The target is a putative sugar reductase from Enterobacteriaceae.

Target sequence: MKKIPLGTTDITLSRMGLGTWAIGGGPAWNGDLDRQICIDTILEAHRCGINLIDTAPGYNFGNSEVIVGQALKKLPREQVVVETKCGIVWERKGSLFNKVGDRQLYKNLSPESIREEVEASLQRLGIDYIDIYMTHWQSVPPFFTPIAETVAVLNELKAEGKIRAIGAANVRC

Starting minibinder: MKYTVTSDDEDFDDLSDFFDLDDEEDRELLEALLKLLEHFPHIQAITLYLLDDDTATPVKQFTIKKE

Computed backbone of the complex, before any changes:
């Protein structure tokens, strides 16, 4: 599959990326998915030339990242571009984002929350760095973080080698 | 097998917006994804992003679902 450069970075992407929201399962997908089948789907997409795997912590409270991480153990790390996101949390308060059953998701783009999120994502994925780290939407009241503070911590994470690129959260925004 | 393709683009009705069926790599990818949907009853859908050729930014998101 043809690879295309991501801006001025040294990251190249397949023209298609695999989204992992359905792989994470949960109420939106009528419950549990067979984990090995989800892993096999990721491995087959990679065999066909897809190098971009898009995930997020908000996809079933981290379960998508866990499954992606299990697939990553079977692939050369440098052949996969891992994209995940920050700003949607459940163990820290923020602006209410969504309710899923008895659980709540919050929007929190504060530097302290982002530093906790990146470590949790690295752990769930079982990797030492994320290739593309996205903010999802702008910060909103009542728990508001100025964008300059969010960008500053993301640049610190990049300088520390924990993320390679800061991505746009949504191209339509 | 029967499947549907859905996207956030109201005008989408055709796989040719996402796959070039004259391209062997696109046919192989589509066939592999449809086989995964067919042979694994717990996989209901596969979601893909189509990226812009020049900027590598997402142009469309689409989902292949079993009917």

Every structure and every effect on binding described here is computed, not measured.

## Design 1: L48F

The starting binder has no reliable pose, so Leu48, in its third strand, has no assignable contacts. What does L48F do?

Prediction: Computed binding goes up, and this becomes the parent sequence, the base for further mutations. Phe48 rests against the target's Met16, Leu18 and Ile50. The broad ring probably covers this hydrophobic patch well enough to anchor the binder.

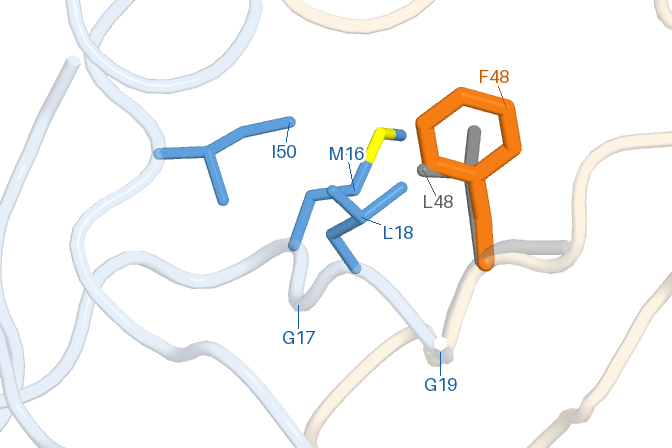
L48F near target Met16, Leu18 and Ile50, with the old side chain gray, the new one orange and target residues blue. In every panel, a dashed line is a polar contact in that particular model; the discussion ignores those that don't recur across predictions.

## Design 2: F40V

Phe40, in a binder loop, lies against Asp40, Thr41 and Glu44 of a target helix. How does the smaller side chain of F40V fare?

Prediction: Computed binding goes up, and the mutation is kept. Val40 still touches Thr41 and Glu44 but leaves the target's Asp40. A compact side chain may fit this polar, acidic surface more comfortably than a large ring.

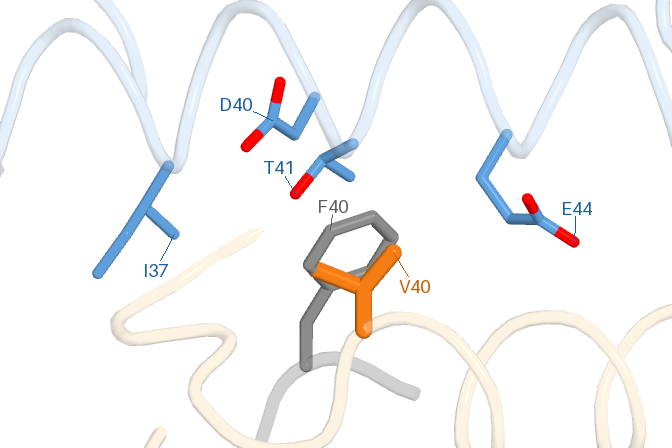
F40V beside target Ile37, Asp40, Thr41 and Glu44.

## Design 3: D26W, F48V, D53Q

The binder's helical Asp26 forms a salt bridge with target Arg15, its Phe48 covers the hydrophobic patch, and its loop residue Asp53 grazes Ile4 and Arg15. What follows from D26W, F48V and D53Q together?

Prediction: Computed binding goes down sharply, so the parent sequence stays. Gln53 hydrogen-bonds to Arg15, but Trp26 only brushes it, and Val48 reaches just Met16. The lost charge pair and the reduced hydrophobic cover could both contribute.

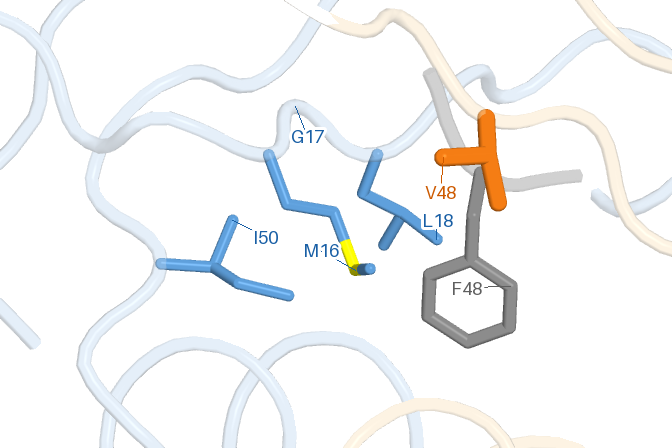
F48V with target Met16, Gly17, Leu18 and Ile50.

## Design 4: D53F

Binder Asp53 makes only glancing contact with target Ile4 and Arg15. Does a large ring here, D53F, make a difference?

Prediction: Computed binding is about the same, and Asp53 remains. Phe53 lies against the target's Lys2, Ile4 and Arg15, while binder Phe48 loses touch with Leu18. The gain in one place may be offset in the other.

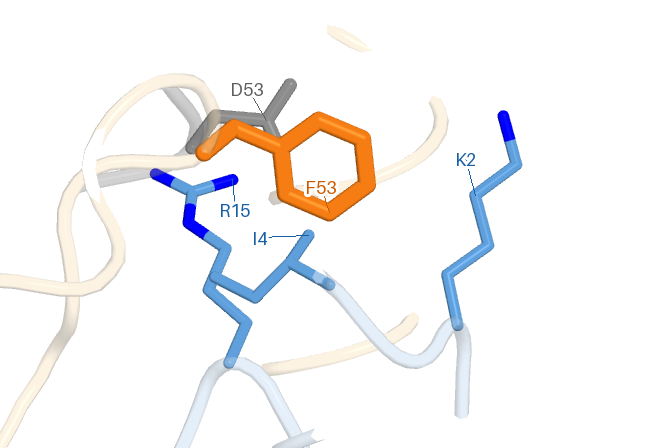
D53F next to target Lys2, Ile4 and Arg15.

## Design 5: L36F

Leu36, on the binder's helix, meets Glu44 and Ala45 on the target's helix. What happens with L36F?

Prediction: Computed binding hardly moves, so the mutation is set aside. Phe36 also reaches target Thr41 and Cys48, but binder Val40 loses Thr41 and Phe19 loses Met16. The ring seems to redistribute the packing without improving it.

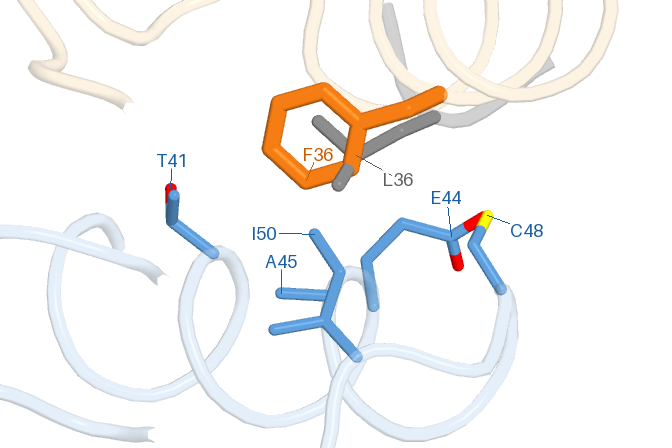
L36F facing target Thr41, Glu44, Ala45, Cys48 and Ile50.

## Design 6: A32G

Ala32, in the binder's helix, just brushes target Met1 and Cys48. How much does removing its methyl group with A32G matter?

Prediction: Computed binding holds steady, and the parent sequence is unchanged. Gly32 keeps a faint contact with Cys48, suggesting that the methyl group contributes little.

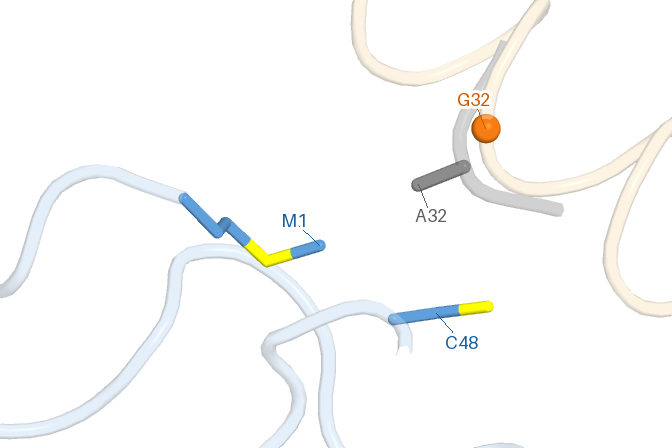
A32G near target Met1 and Cys48.

## Design 7: E25M, K35W, D52N

On the binder's helix, Glu25 forms a salt bridge with target Lys2, and Lys35 leans on Cys48. Binder Asp52, in a loop, grazes Ile4. Where do E25M, K35W and D52N lead?

Prediction: Computed binding goes down steeply, and the design is dropped. With no dependable pose, there are no new contacts to read. Methionine cannot form the salt bridge and tryptophan may crowd the helix, but no single mutation can be blamed.

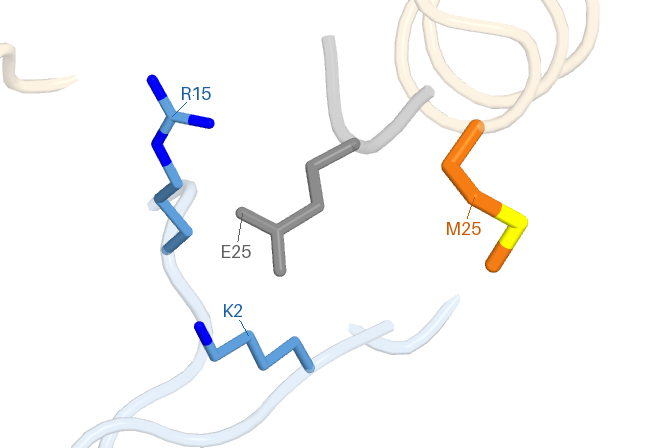
E25M with target Lys2 and Arg15, the variant overlaid on the earlier design's pose.

## Design 8: D52T

Binder Asp52 is only just within reach of target Ile4. What does the uncharged side chain of D52T bring?

Prediction: Computed binding stays level, so Asp52 is retained. Thr52 skims Ile4 and Arg15, while small contacts come and go elsewhere. This position is probably too peripheral for its charge to matter much.

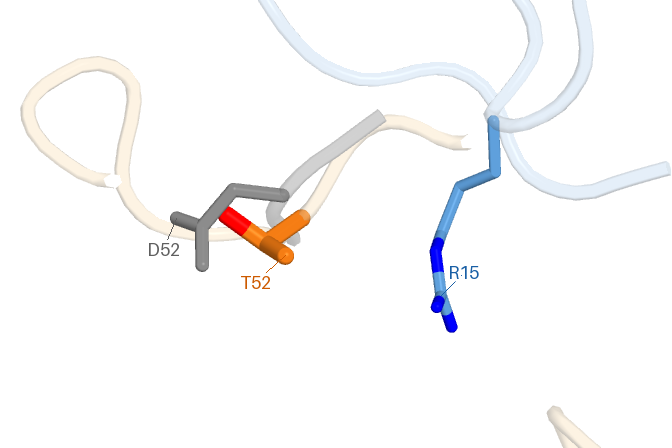
D52T beside target Arg15.

## Design 9: L29Y, L36A, L50F

In the binder's helix, Leu29 touches target Met1, Arg15 and Met16, and Leu36 touches Glu44 and Ala45. Leu50, in its third strand, also meets Met16. What is the effect of L29Y, L36A and L50F?

Prediction: Computed binding goes down a long way, and the parent sequence stands. The binder no longer settles into a reliable pose. Two rings might crowd Met16 while alanine leaves a gap against the target's helix, though these effects cannot be separated.

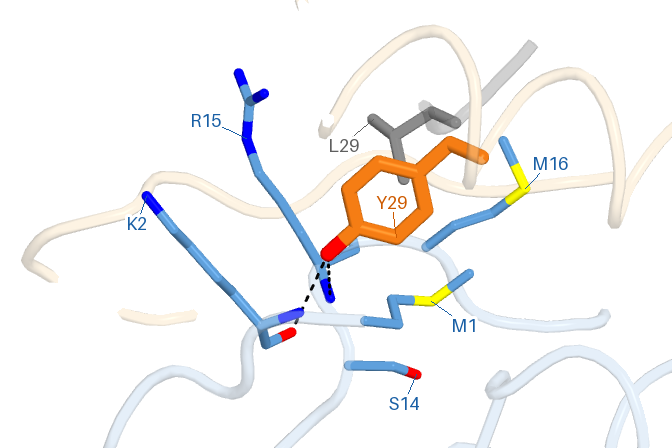
L29Y among target Met1, Lys2, Ser14, Arg15 and Met16.

## Design 10: L36I, Q44E, K65P

Binder Leu36 sits on target Glu44 and Ala45, and the binder's loop residue Gln44 on target Leu33. Lys65, in the binder's fourth strand, has no lasting target contact. How do L36I, Q44E and K65P play out?

Prediction: Computed binding goes down heavily, and none is kept. Ile36 preserves leucine's contacts, binder Glu44 trades Leu33 for a hydrogen bond to Asn30, and Pro65 stays clear of the target. The salt bridge from binder Glu25 to Lys2 disappears. The added charge, or a proline disturbing the strand, may be responsible.

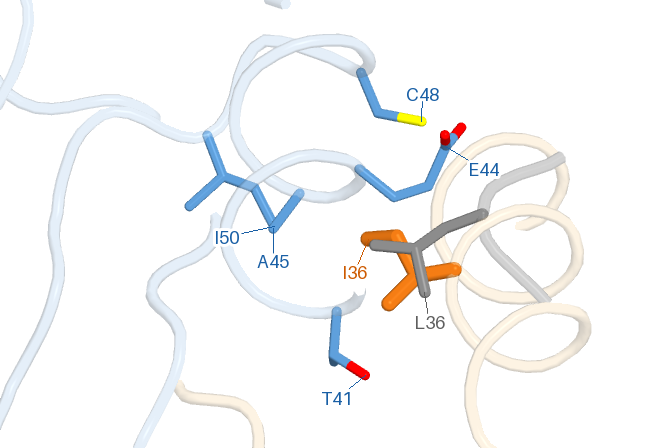
L36I against target Thr41, Glu44, Ala45, Cys48 and Ile50.

## Design 11: D53P

Binder Asp53 still only skims target Ile4 and Arg15. What does proline, D53P, do in this loop?

Prediction: Computed binding goes up, giving a new parent sequence. Pro53 settles against Arg15. Binder Leu33 gains Met16 and His42 gains Ile37, while Leu29 loses Met16 and Phe48 loses Leu18. Since phenylalanine here made no difference, losing the charge seems insufficient; a compact, nonpolar residue may suit the loop.

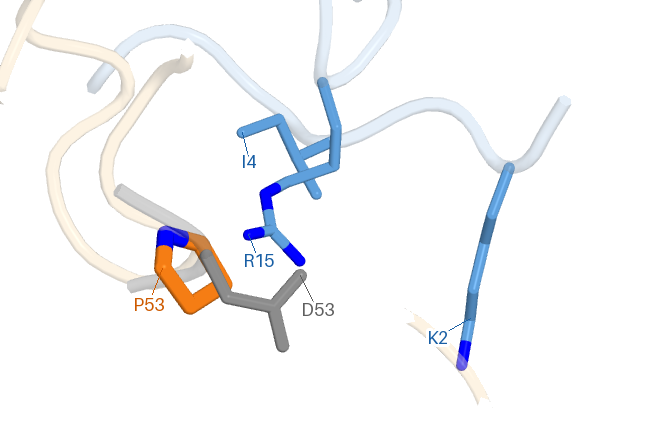
D53P near target Lys2, Ile4 and Arg15.

## Design 12: S16D

Ser16, in a binder loop, makes no persistent contact with the target. Does adding a negative charge with S16D register?

Prediction: Computed binding is essentially unchanged, and Ser16 stays. Asp16 also stays off the target, so its charge presumably has no partner there.

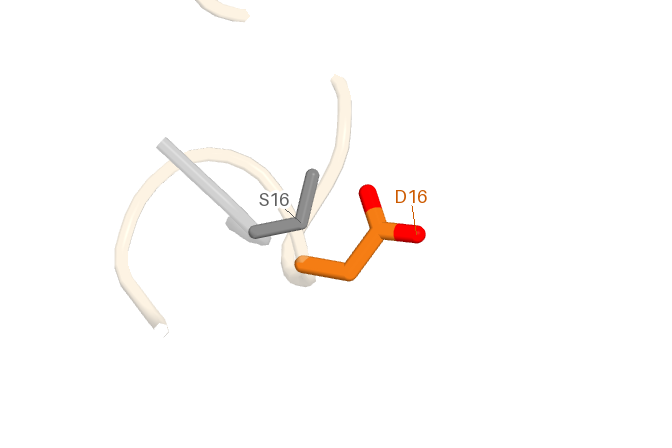
S16D, with no target residue near enough to draw.

## Design 13: L36R, I46E, L51K

Binder Leu36 now contacts target Glu44, Ala45 and Cys48. In the binder's third strand, Ile46 touches Leu18 and Thr41, while Leu51 touches Leu13, Arg15 and Leu52 and hydrogen-bonds to Arg15 through its backbone. What comes of L36R, I46E and L51K?

Prediction: Computed binding goes down drastically, and the design is discarded. The pose shifts. Arg36 hydrogen-bonds to Thr41 and touches Glu44, but Glu46 and Lys51 have no stable target contacts. Burying charges against hydrophobic residues is costly, which probably dislodges the strand.

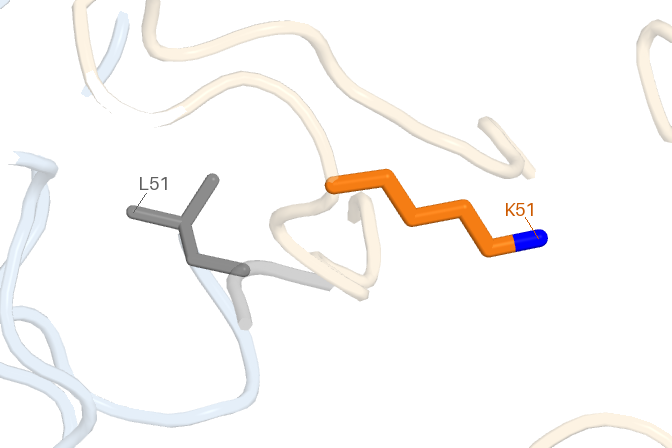
L51K, with the old binder overlaid on the new pose and no target residue near enough to draw.

## Design 14: T47V

Thr47, in the binder's third strand, rests on target Gly19, and their backbones share a hydrogen bond. What if T47V swaps its hydroxyl for a methyl?

Prediction: Computed binding shows no real change, so Thr47 remains. Val47 keeps both interactions, likely because the bond needs only the backbone and the side chains are similar in shape.

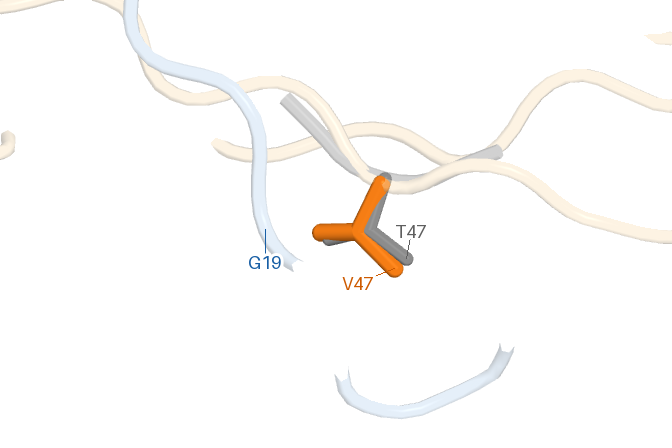
T47V beside target Gly19.

## Design 15: P53A

Binder Pro53 lies against target Arg15. How does P53A, which removes the ring, compare?

Prediction: Computed binding is much the same, and the parent sequence keeps Pro53. Ala53 touches Arg15 too. A small, nonpolar side chain appears to be enough, without proline's rigidity.

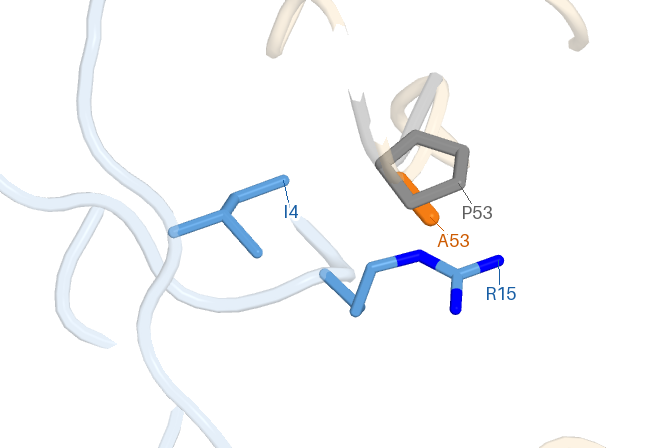
P53A with target Ile4 and Arg15.

## Design 16: E25A, F48L, Y49G

Binder Glu25 now pairs with target Arg15, and Phe48 touches Met16 and Ile50. Binder Tyr49 bonds backbone to backbone with Gly17, covers Leu18, Gly19 and Asp54, and hydrogen-bonds to Asp54. What results from E25A, F48L and Y49G?

Prediction: Computed binding goes down, and the mutations are left behind. Ala25 only grazes Arg15, Leu48 touches Met16 and Leu18, and Gly49 retains just the backbone bond. Strand pairing survives, so the cost plausibly comes from the lost salt bridge and aromatic rings.

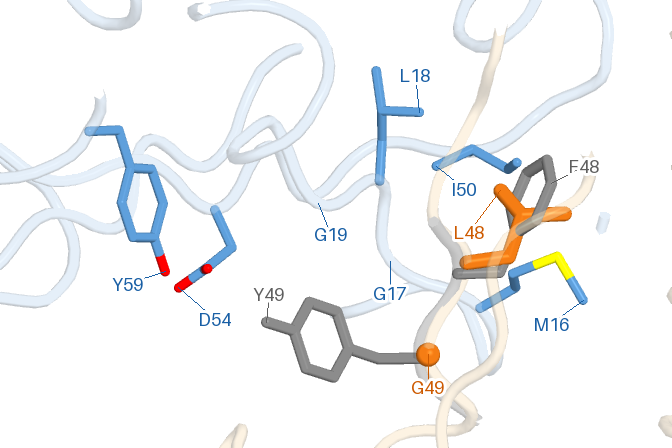
Y49G and F48L with target Met16 through Gly19, Ile50, Asp54 and Tyr59.

## Design 17: H39N, P58V, K65R

His39, on the binder's helix, leans on target Glu44. Binder Pro58, in a loop, has no regular target contact, and Lys65 now touches Trp29. How does the combination H39N, P58V and K65R do?

Prediction: Computed binding goes up, and all three enter the parent sequence. Asn39 adds a hydrogen bond to Glu44, Val58 brushes Asn170, and Arg65 stays on Trp29. Binder Phe48 also regains Leu18. An amide donating to a carboxylate is a plausible gain, but it is not tested alone.

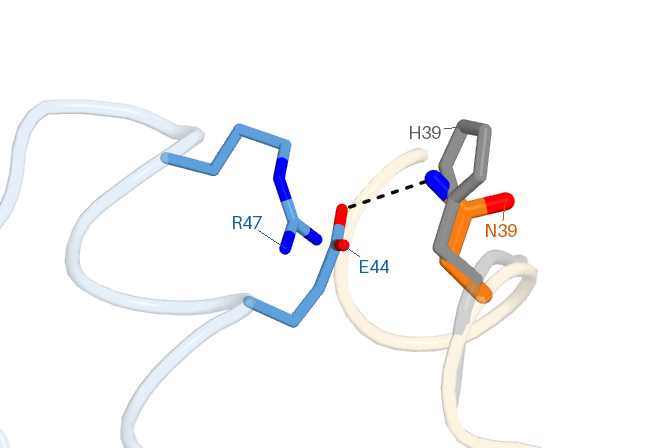
H39N next to target Glu44 and Arg47.

## Design 18: S7V, L36I, T63I

Ser7, in the binder's first strand, has no sustained target contact. Binder Leu36 meets target Glu44, Ala45 and Cys48, and Thr63, in the fourth strand, meets Trp29. What do S7V, L36I and T63I do?

Prediction: Computed binding goes up, and the mutations are carried forward. Val7 stays off the target, while Ile36 and Ile63 keep the same partners. Elsewhere, binder Phe19 and Leu50 regain Met16, though Asp26 loses its salt bridge and Tyr49 its bond to Asp54. The contacts do not clearly explain the gain; valine and isoleucine may stabilize the binder's strands.

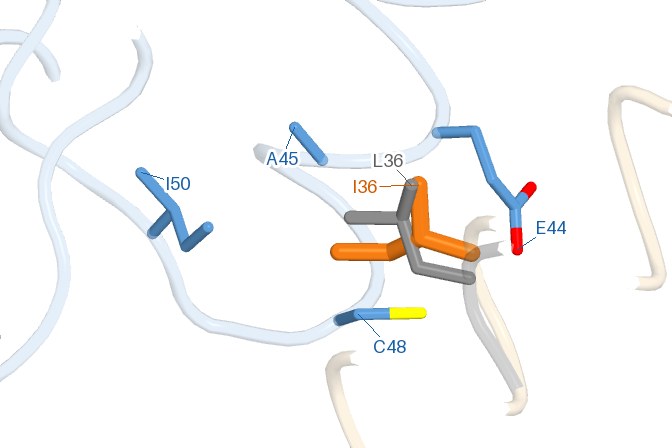
L36I against target Glu44, Ala45, Cys48 and Ile50.

## What the target wants

Design 18 is the best overall, with a confidently modelled interface and computed binding far above the start. It carries S7V, L36I, H39N, F40V, L48F, D53P, P58V, T63I and K65R.

Final sequence: MKYTVTVDDEDFDDLSDFFDLDDEEDRELLEALLKILENVPHIQAITFYLLDPDTATVVKQFIIRKE

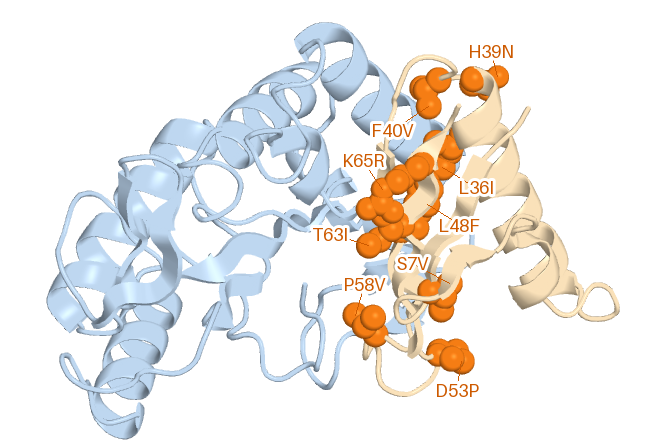
The final complex, with the target pale blue, the binder pale orange and side chains that differ from the start as orange spheres.

The predictions favor a binder strand whose Thr47, Tyr49 and Leu51 bond to the backbone of target Gly19, Gly17 and Arg15. They favor an aromatic Phe48 over target Met16, Leu18 and Ile50, flanked by Tyr49 and the hydrophobic Ile46, Leu50 and Leu51.

Along the target's helix, they favor an aliphatic residue at binder position 36 and a compact Val40, with Asn39 available to hydrogen-bond to Glu44. Near target Arg15, they favor proline or alanine at position 53, and the best design keeps an acidic Glu25 there. Its Ile63 supplies a hydrophobic contact with target Trp29.

The predictions argue against putting charges on the strand's hydrophobic positions, trimming its aromatic rings, or removing the acids near Arg15 and Lys2, although these warnings rest largely on combined mutations. Extra bulk at binder positions 36 and 53 adds contacts without raising computed binding.